A surface that mixes aromatic rings, hydroxyl groups and positive charges poses a chemical problem: a binder must cover the rings while giving each buried polar group a partner to replace the water it loses. The target here, a bacterial YdhG-like domain-containing protein, presents such a surface.

Target sequence: MTSRKAKPKTIDEYLAGVKADYREALEKLRQTIRAVVPNAEECISYGIPAFRLNGRLLVGFGAWADHCSFYPMSSTTLRKFQRDMKNFQTSKGTLRFSPDKPLPARFVKKLVQARIAENRG

Starting minibinder, 78 residues: SSSRSSPRWRRIERIFERLFNEYMASEGEEGLKADIPPILIYLLYQLEERGVEVEEDDVDELRELLKRLIREYRERRA

Here is the predicted structure of the unmutated complex.
């Protein structure tokens, strides 16, 4: 039996529907982002967790069948950190990771800080 | 159907197709191992990054467009 999940309206609702190890890894990612930008608004955008700052989309993340993803939502940001990216699986504009090999918090912070600067102009 | 003639839709469609082509040029067939939703979400975010306003109704049409683009890509390589 496979039921289609009701569309989550909050990050808490989204995370309740994922496997425990994925949920734990994504919760850590969520808290890393919140620490950098505590005033950002949590939301669901196009069906996945995201953060908005001053109404503008900042970053997002999600769980898929066999991996987690972090979405910096800017190819410009990803190009700035290409050297750091060599240690991670990337699919253009997206960082993939497994629950047992989460993205380092310091790297996530760098990406979020870059996105904050881009959103200001 | 996506026979919309509005300049707004045509701009969205054109930019989306370009982004898909860039995605495939970068990822190749490896990029198609992901299911439709992750690919669609990435392309929608790229549209939003470029300031392209996407409405709820646009998302369904873009999902169908993505399916067609993937099908066409595979047919050219068959």
């Amino acid at each position: 039996m496979t039921s289609r999940k009701a569309k989550p309206k909050t990050i808490d609702e989204y995370l309740a529907g994922v496997k425990a190890d994925y949920r734990e890894a994504l919760e850590k990612l969520r808290q890393t982002i919140r620490a950098v930008v505590p005033n950002a608004e949590e939301c669901i955008s196009y069906g996945i967790p995201a953060f908005r700052l001053n109404g503008r989309l900042l970053v997002g993340f999600g769980a898929w069948a066999d991996h987690c993803s972090f979405y910096p939502m800017s190819s410009t940001t990803l190009r700035k950190f290409q050297r750091d990216m060599k240690n991670f699986q990337t699919s253009k504009g997206t960082l993939r990771f497994s629950p047992d090999k989460p993205l380092p918090a310091r790297f996530v912070k760098k990406l979020v800080q870059a996105r904050i600067a881009e959103n200001r102009g | 159907s996506s026979s919309r003639s509005s300049p707004r839709w045509r701009r969205i469609e054109r930019i989306f197709e370009r982004l898909f082509n860039e995605y495939m040029a970068s990822e190749g067939e490896e990029g198609l191992k992901a299911d439709i939703p992750p690919i669609l979400i990435y392309l929608l975010y790229q549209l939003e990054e470029r300031g392209v306003e996407v409405e709820e109704d646009d998302v369904d049409e873009l999902r169908e467009l993505l399916k067609r683009l993937i099908r066409e890509y595979r047919e050219r390589r068959a």

All structures and binding effects are computed rather than measured, so they may be mistaken. Each candidate makes swaps in the template, the best design so far, and is compared with it. The first template is the starting design, which has no reliably modelled position on the target. Target residues are always labelled as such; all others belong to the binder.

## Candidate 1

Problem: Should I prioritize E22Q/Y42W when choosing which binders to make?

Solution: No particular reason; predicted binding is about the same. Helix 1 loses a charge and helix 3 gains a larger ring, but the binder still finds no definite placement. The template stays.

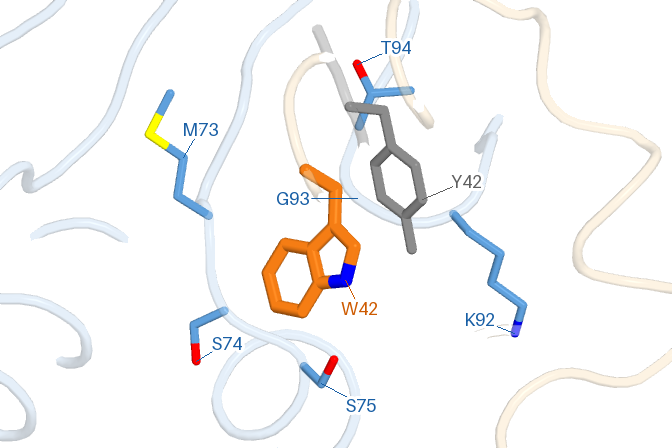
Y42W near target M73, S74 and K92, with the old side chain gray, the new one orange and target residues blue. Throughout, dashed lines are the polar contacts of just the one model drawn; the text counts only contacts that most of the models share.

## Candidate 2

Problem: What is the predicted effect of E27Q/V54R on binding?

Solution: Negative. A helix 1 acid becomes an amide, and a hydrophobic loop residue becomes charged. Neither design docks convincingly, so contacts cannot explain the decline. Both swaps are dropped.

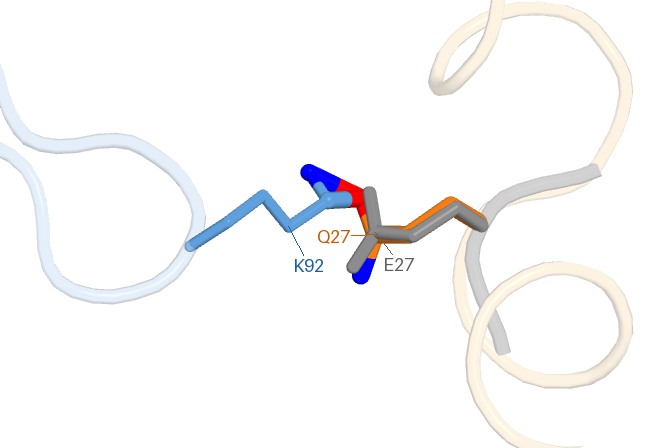
E27Q beside target K92, with the old binder laid onto the new pose.

## Candidate 3

Problem: True or false: relative to the template, P38D/Y42T would favor binding.

Solution: True, by a large predicted margin. Helix 3 now has a defined seat. D38 hydrogen-bonds to target H67, S69 and Y71 and rests against target T94, while T42 hydrogen-bonds to the backbone of target K92. A carboxylate plausibly suits this cluster of donors, which proline's side chain cannot satisfy, though the smaller residue at 42 may also help. The pair becomes part of the template.

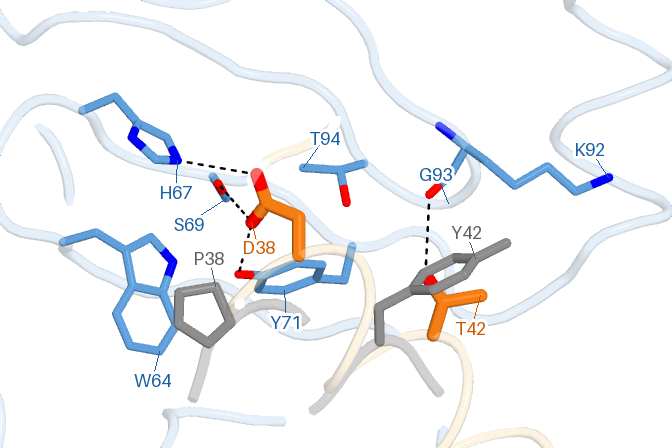
P38D/Y42T among target H67, S69, Y71, K92 and T94.

## Candidate 4

Problem: Would S26E/D35P be expected to raise or lower binding?

Solution: Raise it, most likely by a lot. In helix 1, S26 only grazes target K92, whereas E26 lies against it and forms a salt bridge. In the loop, D35 bonds with target H67 and R96 but sits near the like charge of target D66. P35 trades those bonds for packing on the same partners, presumably relieving repulsion. E27 also gains a hydrogen bond to the backbone of target K92. Either swap could drive the gain, and both are carried forward.

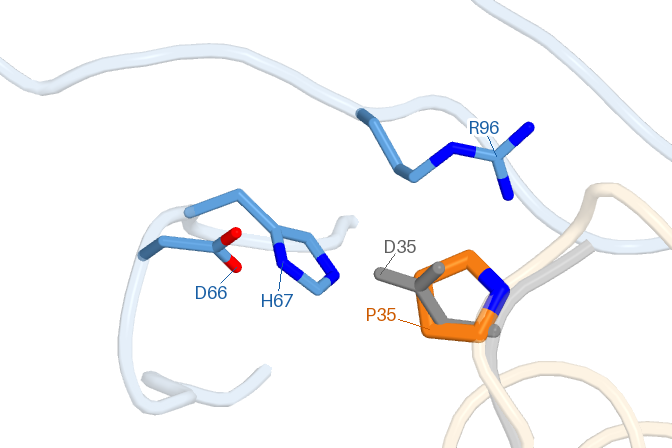
D35P beside target D66, H67 and R96.

## Candidate 5

Problem: What does D38H/E48M do to affinity for the target?

Solution: It sharply reduces predicted affinity, and the binder no longer docks reliably. In the template, D38 has its hydrogen bonds and a salt bridge to target R96, while E48 bonds with target Y46 and R52. Removing both helix 3 acids probably leaves these groups without suitable partners.

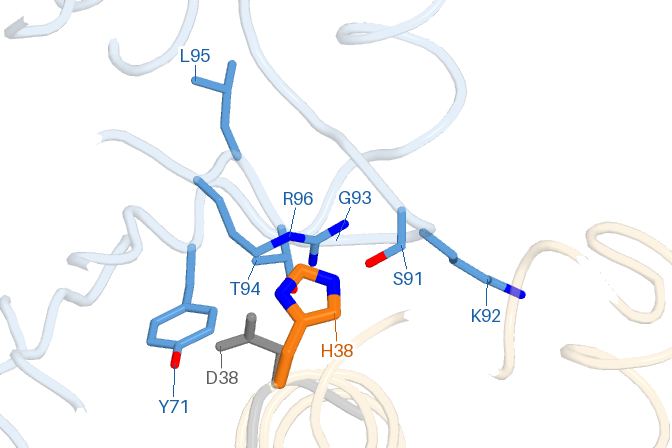
D38H near target Y71, T94 and R96, with the variant laid onto the template's pose.

## Candidate 6

Problem: Does Y23H/P35T deserve priority?

Solution: No; predicted binding falls. Y23 in helix 1 leans on target K92, which the smaller H23 hardly reaches. T35 keeps proline's contact with target H67 but not with target R96, and D38 loses its salt bridge. Looser contact around both basic residues may be the cost.

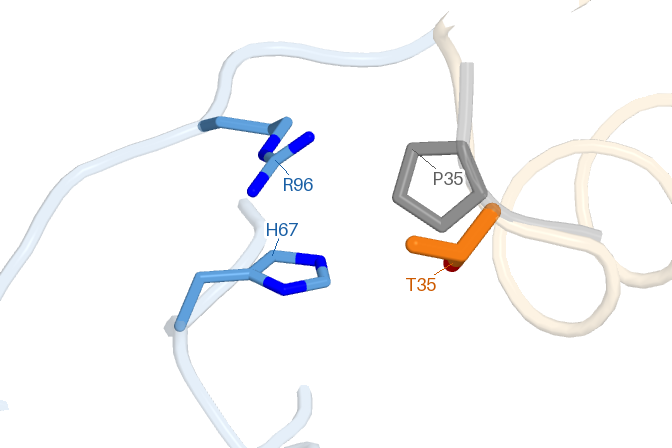
P35T beside target H67 and R96.

## Candidate 7

Problem: What is the expected effect of D38G/L44M on binding?

Solution: Strongly negative. No dependable bound arrangement remains. Glycine has no side chain to continue the D38 network, which is the likelier cause, although the leucine resting on target Y46 changes too.

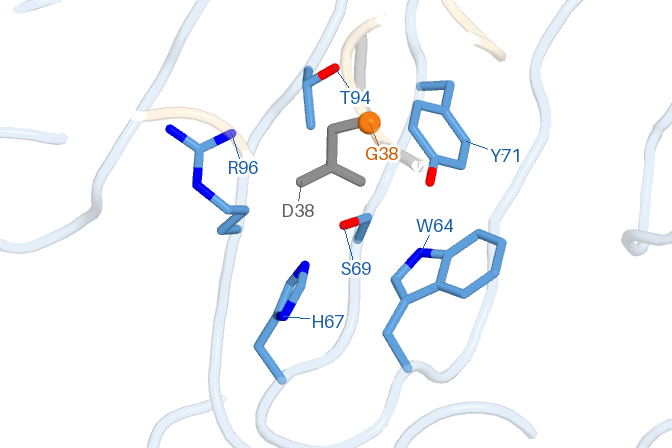
D38G facing target H67, S69, Y71 and R96, with the variant laid onto the template's pose.

## Candidate 8

Problem: True or false: P35Y/D38Q would improve on the template.

Solution: False; it is predicted to disfavor binding greatly. Y35 lies against target W64 and A65 instead of target H67 and R96. Q38 hydrogen-bonds only to target H67, and the salt bridge is gone. A longer, neutral amide seems a poor substitute for aspartate, and the bulky loop residue may add to the loss.

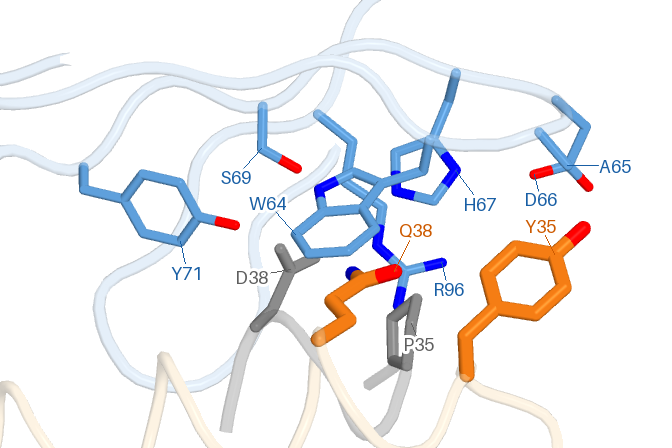
P35Y/D38Q among target W64, A65, H67 and R96.

## Candidate 9

Problem: Is E26Q/E56Q expected to raise or lower binding?

Solution: Lower it, most likely. Q26 hydrogen-bonds to target K92 but cannot form the salt bridge. In helix 4, Q56 loses glutamate's hydrogen bond to the backbone of target Y46. The missing charge pair is a plausible cause, but the swaps are not tested separately.

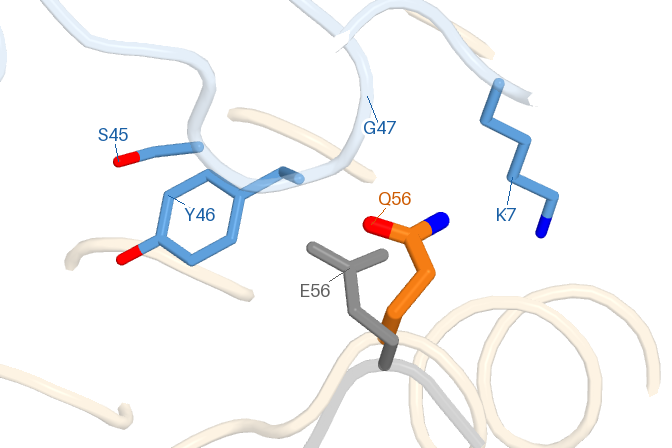
E56Q near target K7, Y46 and G47.

## Candidate 10

Problem: What happens to affinity with D38E/E56H?

Solution: Computed affinity drops steeply. E38 keeps aspartate's hydrogen-bond partners and salt bridge, but packs against target W64 instead of target Y71, T94 and R96. H56 makes no lasting contact, and P35 parts from target R96. The extra methylene at 38 may displace the helix, suggesting that length matters alongside charge.

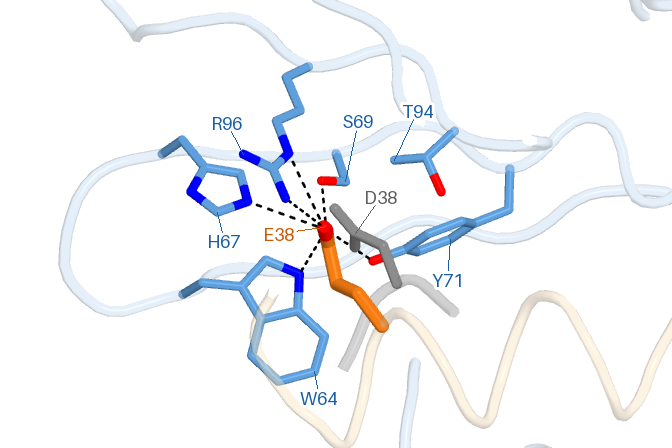
D38E among target W64, H67, S69, Y71 and R96.

## Candidate 11

Problem: Should P35S/Y45M move up the list of binders to make?

Solution: No, move it down; modelled binding weakens. S35 merely brushes target H67 and leaves target R96. In helix 3, Y45 covers target Y46, L57 and M73, whereas M45 meets target M73, S74 and L78. Because methionine finds replacement contacts, the lost proline packing may matter more.

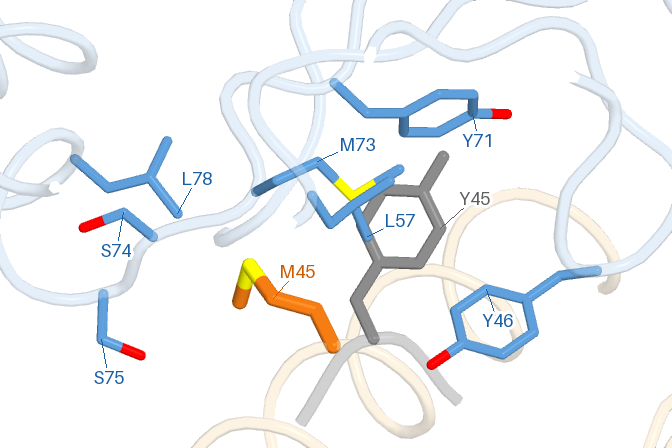
Y45M among target Y46, L57, M73, S74 and L78.

## Candidate 12

Problem: How is Y23E/E27Q predicted to affect binding?

Solution: Neutrally. E23 replaces tyrosine's packing on target K92 with a salt bridge, while Q27 loses the bond to that lysine's backbone. Gain and loss may roughly cancel, and the template is unchanged.

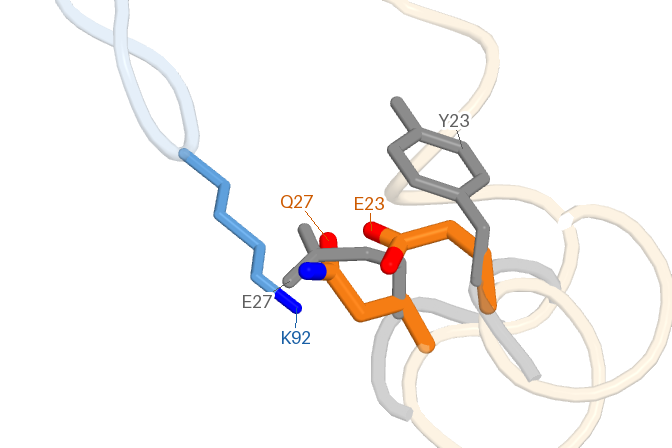
Y23E/E27Q around target K92, with the old binder laid onto the new pose.

## Candidate 13

Problem: True or false: Y23Q/A34W would favor binding.

Solution: False; predicted binding is far weaker. Q23 still touches target K92. In the loop, where alanine makes little contact, W34 spreads across target Q89, T90, S91, T94 and R96. However, E26 and E27 stop packing on target K92, and P35 on target R96. The large ring may win its contacts by crowding out more useful ones.

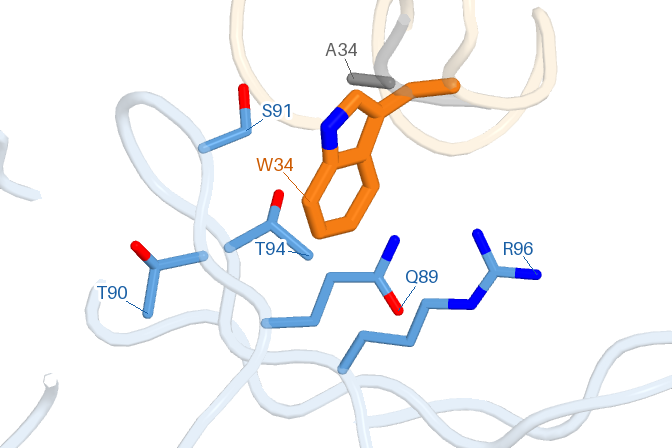
A34W against target Q89, T90, S91, T94 and R96.

## Candidate 14

Problem: Which way would P37D/E56M be expected to move binding?

Solution: Down, and considerably. D37 in helix 3 rests on target W64, as proline does. M56 exchanges a hydrogen bond for packing against target K7, Y46 and G47, and E27 loses its backbone bond. Partly burying an acid beside tryptophan could be costly, but the contacts do not clearly explain so large a fall.

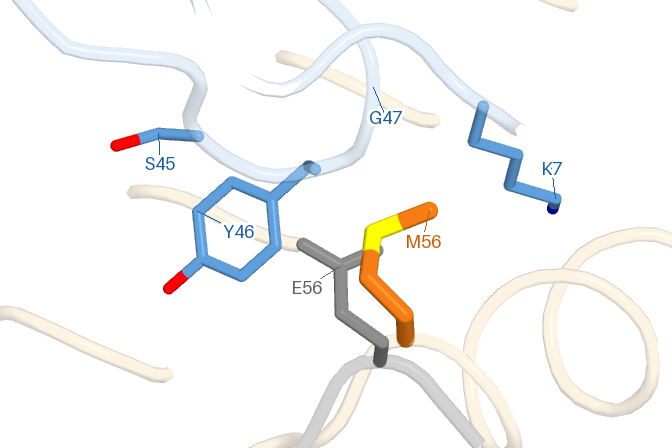
E56M near target K7, Y46 and G47.

## Candidate 15

Problem: What does P35Q/D38V do to affinity?

Solution: It greatly reduces predicted affinity, leaving no trustworthy placement. Valine is close to aspartate in size, but its side chain offers neither charge nor hydrogen bonds. That mismatch probably compounds the removal of proline from target H67 and R96.

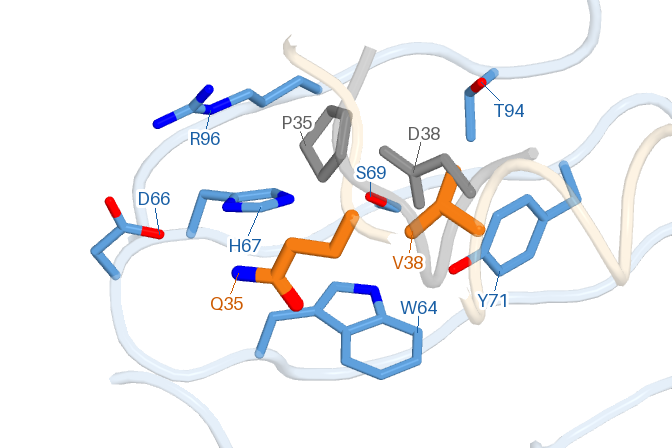
P35Q/D38V near target H67, S69, Y71 and R96.

## Candidate 16

Problem: Is P35V/T42N worth prioritizing?

Solution: No; computed binding declines. V35 touches target H67 but misses target R96, as threonine and serine do, suggesting that proline's ring fits this loop particularly well. N42 keeps the bond to the backbone of target K92, but loses threonine's packing there and its hydrogen bond to target T94.

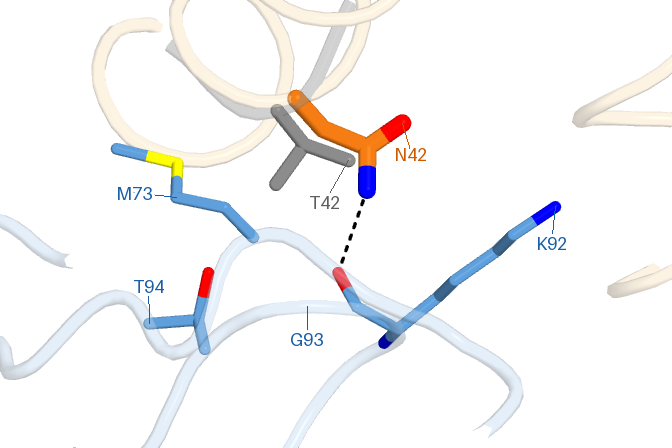
T42N beside target K92, G93 and T94.

## Candidate 17

Problem: Briefly, what is the modelled effect of L44R/E49R on binding?

Solution: Very negative. The binder loses its defined position. In the template, L44 lies on target Y46 and E49 pairs with target R115. The helix 3 arginines plausibly spoil a hydrophobic contact and turn an attraction into repulsion.

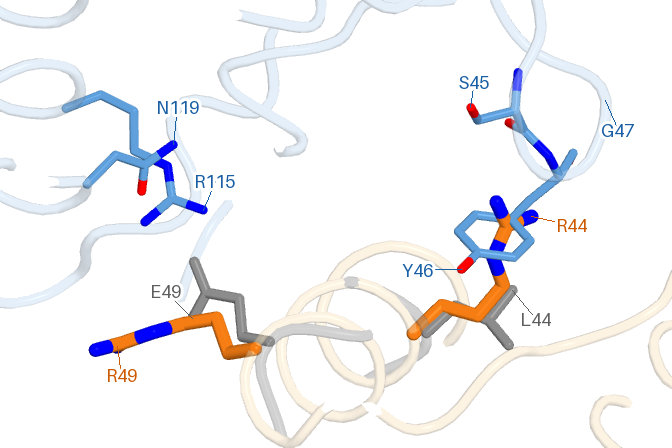
L44R/E49R near target Y46 and R115, with the variant laid onto the template's pose.

## Candidate 18

Problem: True or false: E22D/E56R would strengthen binding.

Solution: False; predicted binding is essentially unaffected. Neither residue at 22 holds onto the target. R56 gives up the bond to the backbone of target Y46 and settles against target K7, which gains a salt bridge from D60. That backbone bond therefore seems replaceable, so the earlier losses involving position 56 may owe more to the accompanying swaps. The template stays.

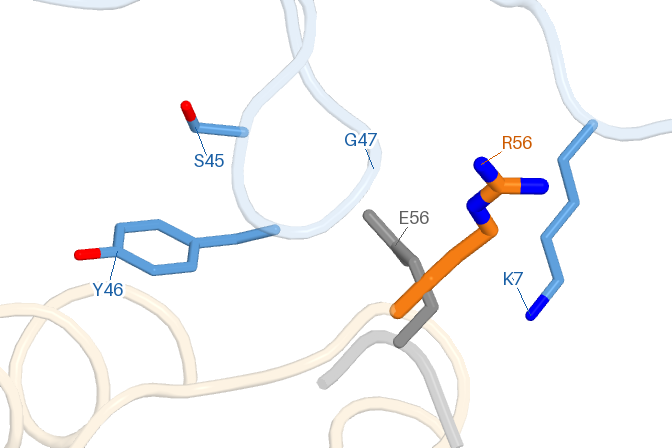
E56R near target K7, Y46 and G47.

## Candidate 19

Problem: Would P37N/Y45Q be expected to raise or lower binding?

Solution: Raise it, most likely. N37 keeps the contact with target W64, without the charge that aspartate brings. Q45 gives up tyrosine's packing on target Y46 and L57, lies along target M73 and S74, and hydrogen-bonds to the backbone of target M73, which a methionine side chain cannot do. I41 now meets target Y46 and D60 pairs with target K7, although E27 loses its backbone bond. The new bonds may explain the gain, but neither swap is isolated. Both are kept.

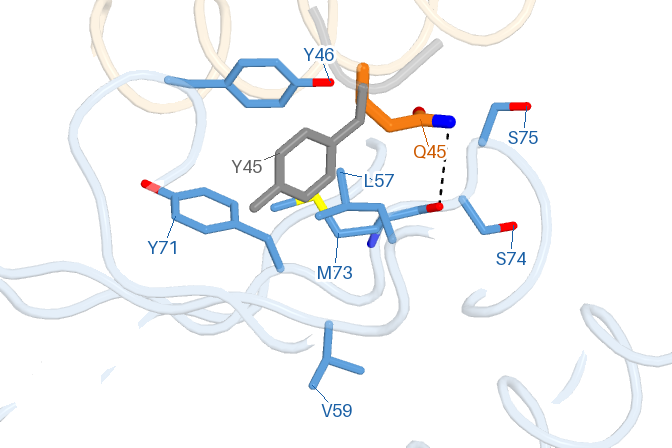
Y45Q among target Y46, L57, M73 and S74.

## What the target asks of a binder

Candidate 19 is the best design overall, with a confidently modelled interface and far better predicted binding than the start. It carries S26E/D35P/P37N/P38D/Y42T/Y45Q.

Final sequence: SSSRSSPRWRRIERIFERLFNEYMAEEGEEGLKAPINDILITLLQQLEERGVEVEEDDVDELRELLKRLIREYRERRA

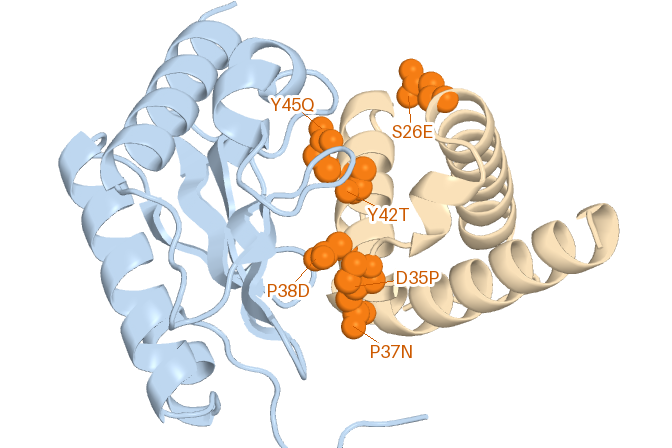
The final complex, with the target pale blue, the binder pale orange and side chains that differ from the start as orange spheres.

The predictions favor an interface built on helix 3, with aspartate at 38 engaging target H67, S69, Y71 and R96. Every candidate that replaces it fares far worse, even with glutamate. Around it, they favor proline at 35 against target H67 and R96, a neutral residue at 37 beside target W64, and threonine at 42 and glutamine at 45 to bond with the target's backbone.

On one flank, the favored design surrounds target K92 with Y23, E27 and an acid at 26, which also pairs with target R79. On the other, hydrophobic I41, L44, V54 and V59 enclose target Y46, E48 and E56 hydrogen-bond to it, and D60 pairs with target K7.

The predictions discourage bulk at 34, acids at 35 or 37, and arginines at 44 and 49. Because swaps always come in pairs, each single-position preference remains an inference. Overall, they favor compact side chains matched to the target's donors and charges over larger ones that simply touch more surface.